# Mutating a nanobody against a Lactobacillus N-acetyltransferase

The target, an N-acetyltransferase from Lactobacillus: MFTFYDPHQFFKEYDDNEQLIYHWSMDKIERTDGKVWAINHMFIAPNQNKEAVLDKNMALVMEFAKNTKLPIWPLDPLVVDYFQQHPEFHKVWYHRPAQATN

The starting nanobody, numbered sequentially along the chain: EVQLVESGGGLVQPGGSLRLSCAASGFTVSRYHTGWFRQAPGQEREFVALIFRSGGRTDYEDSAKGRFTISRDNAKNTVYLQMNSLKPEDTGVYFCAALLRRPGDFPVRWYWGQGTQVTVSS

Folding the sequences together gives this model.
Amino acid sequence: MFTFYDPHQFFKEYDDNEQLIYHWSMDKIERTDGKVWAINHMFIAPNQNKEAVLDKNMALVMEFAKNTKLPIWPLDPLVVDYFQQHPEFHKVWYHRPAQATN
Amino acid sequence: EVQLVESGGGLVQPGGSLRLSCAASGFTVSRYHTGWFRQAPGQEREFVALIFRSGGRTDYEDSAKGRFTISRDNAKNTVYLQMNSLKPEDTGVYFCAALLRRPGDFPVRWYWGQGTQVTVSS
Repeated sequence: MFTFYDPHQFFKEYDDNEQLIYHWSMDKIERTDGKVWAINHMFIAPNQNKEAVLDKNMALVMEFAKNTKLPIWPLDPLVVDYFQQHPEFHKVWYHRPAQATN
Repeated sequence: EVQLVESGGGLVQPGGSLRLSCAASGFTVSRYHTGWFRQAPGQEREFVALIFRSGGRTDYEDSAKGRFTISRDNAKNTVYLQMNSLKPEDTGVYFCAALLRRPGDFPVRWYWGQGTQVTVSS
């Protein structure tokens, strides 16, 4: 059962042929300035529409950020790239890197 | 089969230095995010430093920036934490951690070593 408050979140989906579409997880991690959601490795099957899978799952990530009032620490490169391309996520991006602006 | 074994902790005076080592087995350290967390008595385990899989990118907790350096020796399959300018608030058990997926349909999770005690006291 999905809840916003379980500190260990895992998501996966299979297609009608029982082939895995994606799986990913995130964990609540303690930082000095509070807790964050660390988005771990994200797998998306190579025959899937990567953008559509990311759009669906990142919408869920935003719901977590809003409902738990915790920022998001993306550890997976796909999520980092997504956050860079979608400015609405900059407001929840834990200590967003200044490299692109430096 | 996955093991993380920390060493190098000890008692040190404020301003001193320690180098922590994390010998890994059962996985290749360069293929996974690895890092260090610490836990003071009565506190939750908190993030200290991370070295990302491939590329060698690092990230640090603000309190560690400028004082601690995480590094990796791929030939020895070992992760290090060089801690300089140590303060009493750095006291705690330091855990090596890796972000792994066990075989099967299990989620990617943080796996921990047993920890090594660091005490900074005058």

All structures and changes in binding described here come from computation, not experiment.

## 1. R53Y/D105N

In the starting nanobody, our first baseline, Arg53 of CDR2 packs against and hydrogen-bonds to target His41, while Asp105 of CDR3 forms a salt bridge with target Lys12. The predicted effect of replacing both is negative. The mutant has no reliable pose to inspect. Losing the charge pair may matter, but either mutation could be responsible.

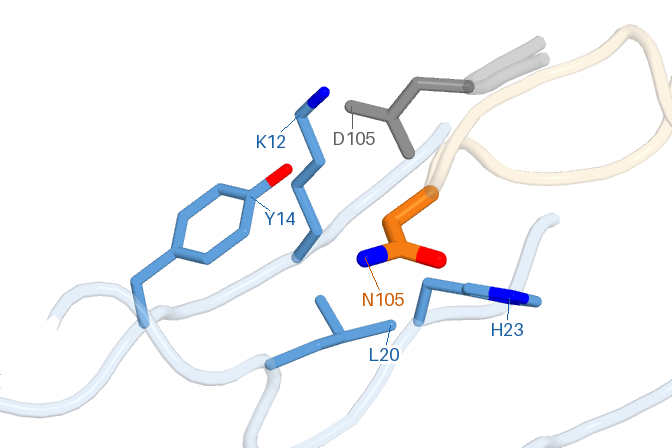
D105N, with the old side chain in gray, the new one in orange, and target Lys12, Tyr14, Leu20 and His23 in blue. Only one of the repeated predictions is pictured each time, with dashes for its possible hydrogen bonds; the text counts only contacts that most of the models share.

## 2. R57F/D59T

Both positions lie in CDR2, where Arg57 has no steady partner and Asp59 hydrogen-bonds to target Trp73. The pair has a negative predicted effect, and the complex cannot be modelled with confidence. Threonine may be a poor substitute in that bond, though the exposed phenylalanine could also contribute.

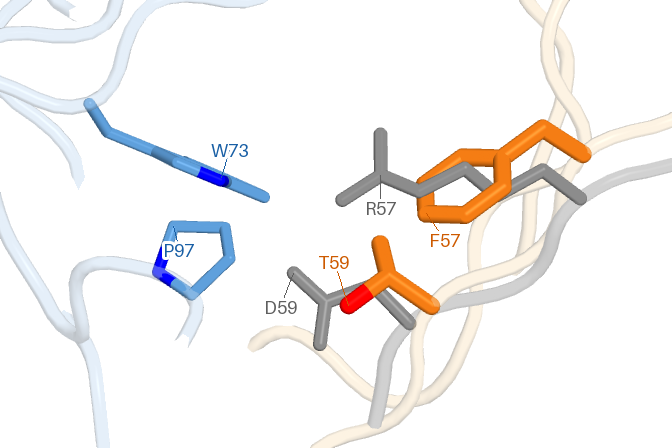
R57F/D59T, shown with target Trp73 and Pro97.

## 3. R102E/F106D

Two acids enter CDR3 in place of Arg102 and Phe106, neither of which touches the target consistently. The predicted effect is strongly positive, and this mutant becomes the baseline.

Asp106 forms a salt bridge with target Lys12, while Glu102 finds no steady partner. Nearby, Asp105 gains packing against target Tyr14 and Leu20, and Pro107 against target His23, although binder Arg53 and Asp59 lose their hydrogen bonds. The new charge pair plausibly seats the loop better, but the two mutations cannot be credited separately.

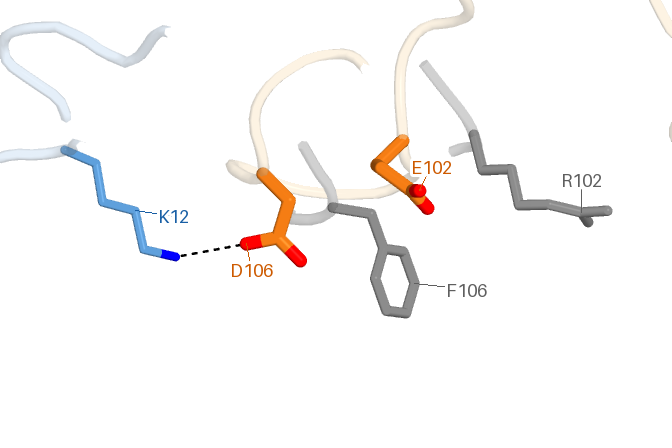
R102E/F106D, shown with target Lys12.

## 4. D59I/D105H

In the new baseline, Asp59 only grazes target Trp73, whereas Asp105 hydrogen-bonds to target Tyr14 and rests against it and Leu20. Replacing these acids has a strongly negative predicted effect. No dependable pose emerges, so it is only an inference that histidine fits poorly where the smaller aspartate meets the tyrosine.

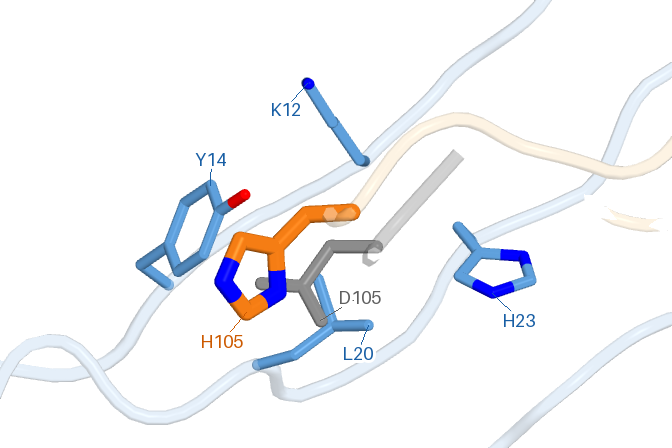
D105H beside target Lys12, Tyr14, Leu20 and His23.

## 5. W110N

Trp110 of CDR3 lies against target Asp27 and Ile29. For this single mutation the predicted effect is strongly negative, and the nanobody's placement becomes uncertain. A small polar amide probably cannot replace the broad surface that the indole lays over this target strand.

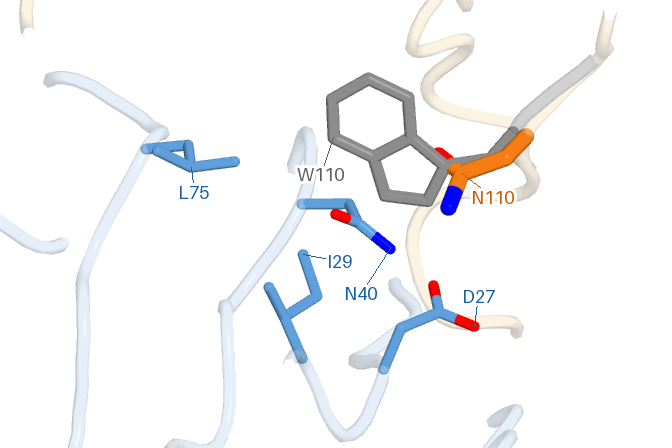
W110N laid onto the baseline's pose, with target Asp27, Ile29, Asn40 and Leu75.

## 6. D59W

Here CDR2's Asp59 changes alone, from a residue that just brushes target Trp73. The result is a large negative predicted effect, with no trustworthy pose. A neighboring aromatic ring does not guarantee useful stacking. Since the threonine and isoleucine mutants also lose ground, albeit with second mutations, the site may prefer a small acid.

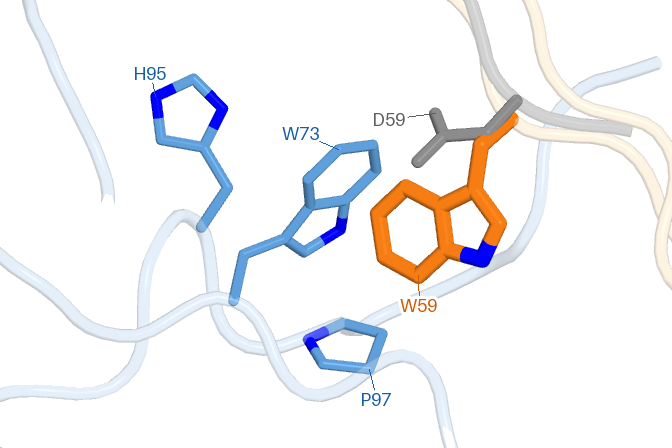
D59W near target Trp73, His95 and Pro97.

## 7. H33F/P107Y

His33 of CDR1 hydrogen-bonds to the backbone of target Leu75, and Pro107 of CDR3 nestles among target Phe10, His23, Trp24 and Ser25. Together the mutations have a strongly negative predicted effect, leaving the binding geometry unresolved. Phenylalanine cannot make the histidine's bond, and tyrosine may not suit the proline's niche, but their shares are unknown.

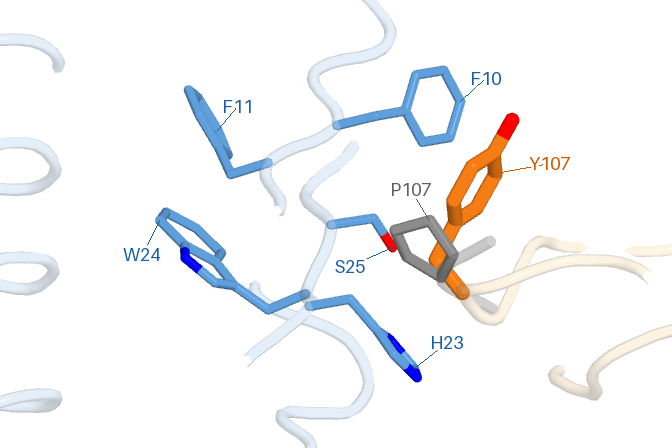
P107Y among target Phe10, Phe11, His23, Trp24 and Ser25.

## 8. D105L/P107H

This mutant alters two CDR3 contacts, Asp105 on target Tyr14 and Leu20, and Pro107 in its largely aromatic niche. The predicted effect is negative.

Leu105 makes no lasting contact, and His107 keeps only target Phe10. New hydrogen bonds link binder Arg101 to target His23, and binder Asp106 to target Tyr14 and His23. They apparently fail to make up for the lost contacts.

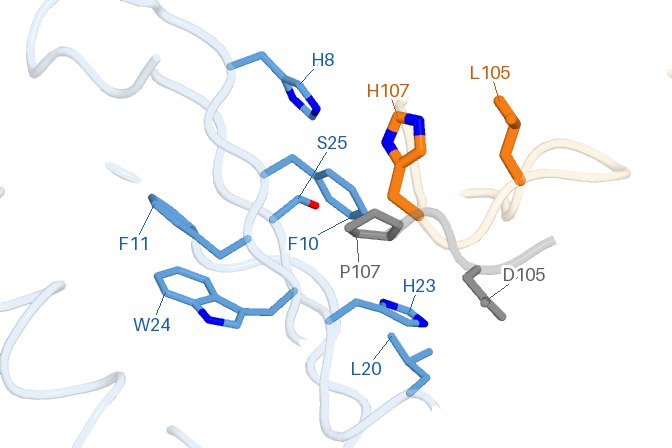
D105L/P107H with target Phe10, Leu20, His23, Trp24 and Ser25.

## 9. L99Y/P107M

Leu99, early in CDR3, leans on target Asn40, while Pro107 contacts target Phe10 and the strand from His23 to Ser25. The predicted effect is strongly negative. Without a credible pose the cause stays open: tyrosine adds bulk, and methionine, though hydrophobic, gives up proline's restraint on the backbone.

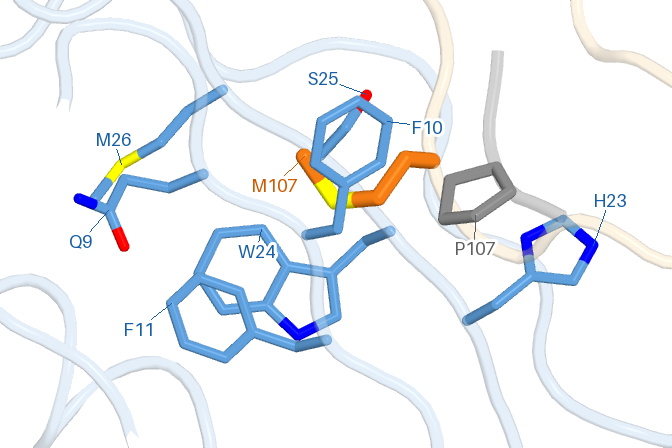
P107M laid onto the baseline's pose, with target Phe10, His23, Trp24 and Ser25.

## 10. D59I/L99V

Beta-branched residues replace Asp59, at the edge of target Trp73, and Leu99, against target Asn40. A large negative effect is predicted, and the nanobody finds no well-defined position. Valine may be too short to reach the asparagine, but D59I also appears in mutant 4 and could account for the loss itself.

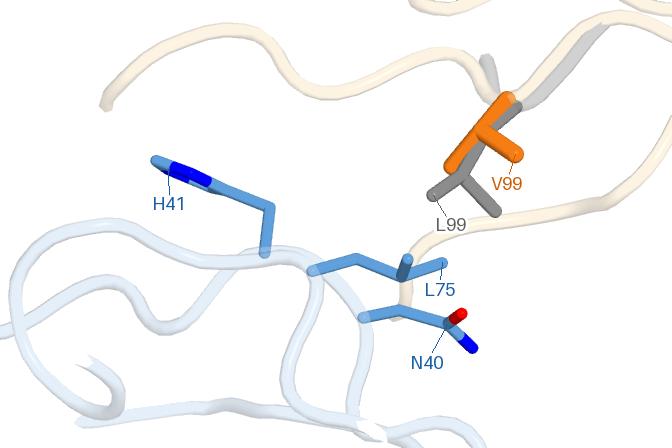
L99V laid onto the baseline's pose, with target Asn40, His41 and Leu75.

## 11. V108E

Val108 of CDR3 touches target Asn40 and His41, and its backbone hydrogen-bonds to target Ser25. Glutamate here has a positive predicted effect and joins R102E/F106D in the baseline.

Glu108 keeps the bond to target Ser25 and the packing on His41, gives up Asn40, and adds a hydrogen bond to the His41 backbone. Binder Arg53 regains its bond to that histidine, and the backbone of binder Asp105 bonds to target His23. The longer, polar side chain probably helps by reaching a backbone group that valine cannot satisfy.

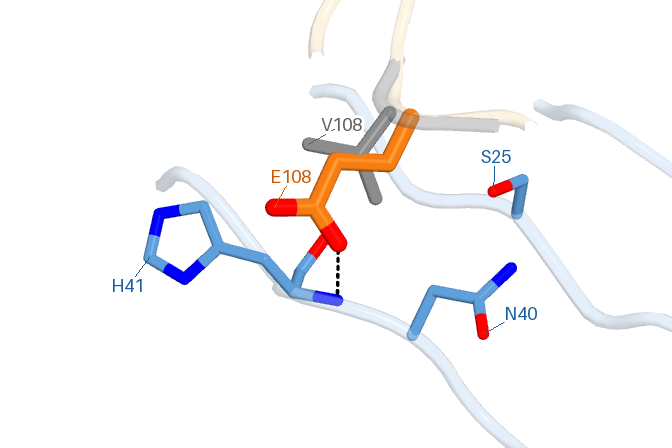
V108E beside target Ser25, Asn40 and His41.

## 12. R53Q/D105N

Neutral amides replace Arg53, now bonded to target His41, and Asp105, which engages target Tyr14, Leu20 and His23. The predicted effect comes out negative.

Gln53 has no steady contact, Asn105 retains only target Leu20, and binder Pro107 slips off target Phe10. Asparagine is nearly the same shape as aspartate, so this mutant and the first suggest that the carboxylate matters, although both also change Arg53.

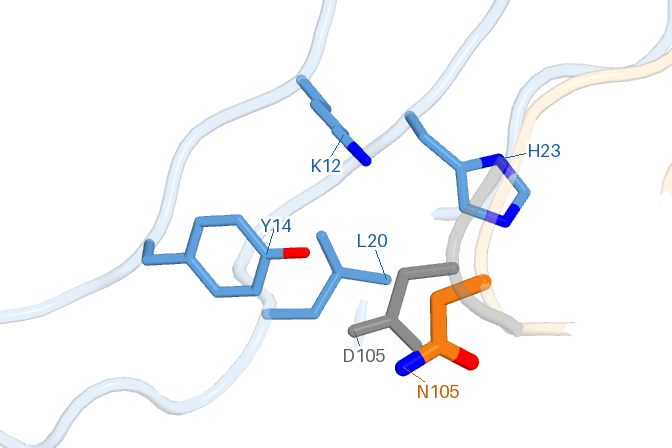
D105N with target Lys12, Tyr14, Leu20 and His23.

## 13. P107L

Pro107, seated against target Phe10, His23, Trp24 and Ser25, now changes alone. Its replacement has a strongly negative predicted effect.

Leu107 keeps all those partners except Ser25, but binder Asp105 loses target Tyr14 and Leu20. New contacts from binder Tyr60, Asp106 and Arg109, to target Arg31, His23 and Phe10 respectively, do not compensate. Proline likely shapes the loop for its neighbors, which would fit the tyrosine, histidine and methionine mutants too.

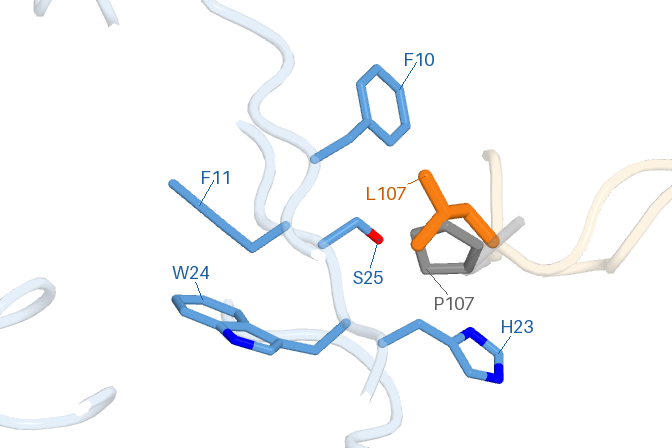
P107L among target Phe10, Phe11, His23, Trp24 and Ser25.

## 14. F52V/R53G

These mutations trim CDR2, where Phe52 covers target Leu75 and Arg53 bonds to target His41. The predicted effect is large and negative.

Neither new residue holds a contact, and binder Trp110 leaves target Ile29, although the Asp106 backbone gains a bond to target His23. Lost hydrophobic cover and a more flexible glycine could each loosen this part of the interface.

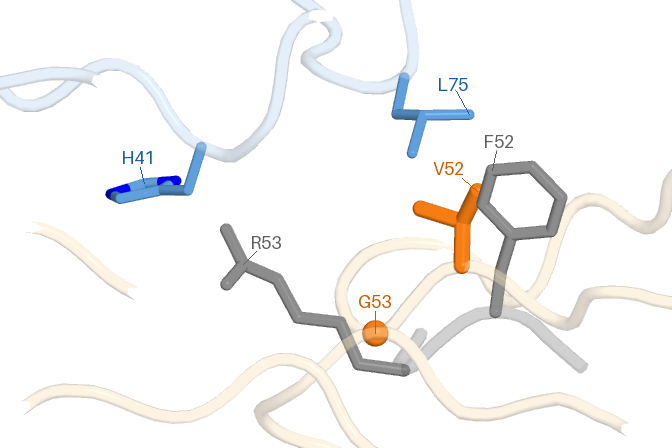
F52V/R53G with target His41 and Leu75.

## 15. D106F/P107S

Asp106, paired with target Lys12, reverts to phenylalanine, while serine replaces Pro107 against target Phe10 and the His23 strand. The combination is strongly negative in its predicted effect.

Phe106 packs against target Leu20 and His23, but the salt bridge is gone. Ser107 merely skims target His8 and Phe10, and binder Asp105 loses target Tyr14 and Leu20. That last loss echoes P107L, so removing proline may explain part of the damage.

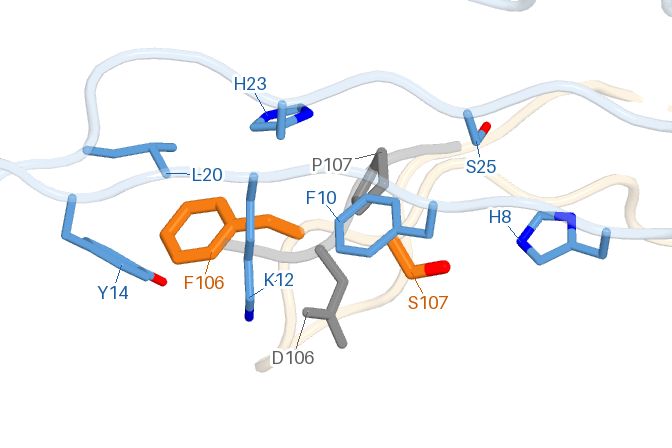
D106F/P107S with target His8, Phe10, Lys12, Tyr14, Leu20 and His23.

## 16. Y32N/H33I

In CDR1, Tyr32 has no consistent target contact, and His33 hydrogen-bonds to the backbone of target Leu75. The predicted effect is positive, and both mutations are kept.

Asn32 also lacks a steady partner, Ile33 only brushes the leucine, and binder Arg53 again loses its bond to target His41. These contacts do not explain the gain, but they suggest that neither hydrogen bond is essential.

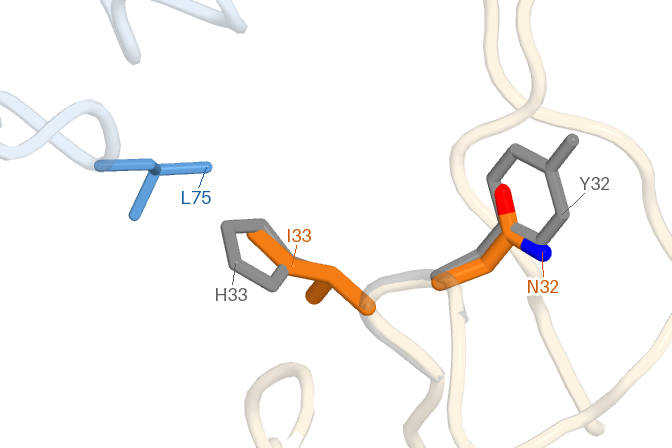
Y32N/H33I beside target Leu75.

## What this target wants from a binder

The best design is mutant 16, which carries Y32N/H33I/R102E/F106D/V108E. Its interface is modelled with confidence, and its predicted binding is far better than at the start.

Its sequence: EVQLVESGGGLVQPGGSLRLSCAASGFTVSRNITGWFRQAPGQEREFVALIFRSGGRTDYEDSAKGRFTISRDNAKNTVYLQMNSLKPEDTGVYFCAALLREPGDDPERWYWGQGTQVTVSS

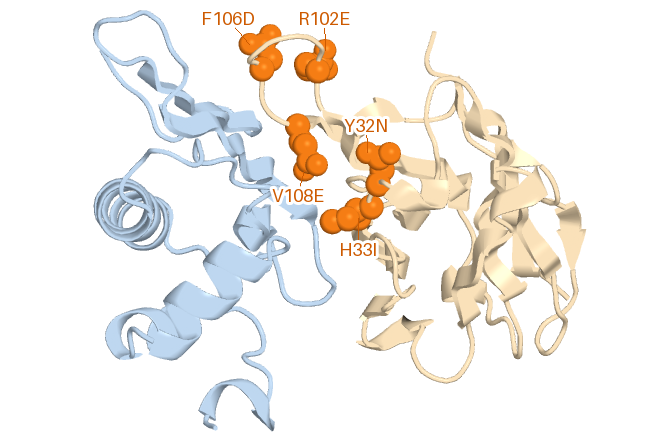
The final complex, with the target pale blue, the binder pale orange, and side chains that differ from the start as orange spheres.

The predictions favor an acidic CDR3 built around a proline. Asp105 meets target Tyr14 and Leu20, Asp106 pairs with target Lys12, and Glu108 reaches the backbone of target His41. Between them, Pro107 fits against the target strand from His23 to Ser25, while the large ring of Trp110 covers target Asp27 and Ile29. Single mutations give the clearest support for Pro107, Glu108 and Trp110.

Around this core, the best design retains Leu99 on target Asn40, and Leu50 and Phe52 on target Trp73 and Leu75. The framework adds Phe37, Glu46, Phe47 and Glu61 along target Ile29 to Thr32, and Glu44 opposite target Lys35, though no mutant tests these framework residues or Leu50.

The predictions argue against replacing Pro107, shrinking Trp110 to a polar residue, putting tryptophan at position 59, or trimming Phe52 and Arg53 together. Every mutant lacking Asp105 also fares worse, though each has a second mutation. Here, preserving the fit of CDR3 appears to count for more than keeping every hydrogen bond.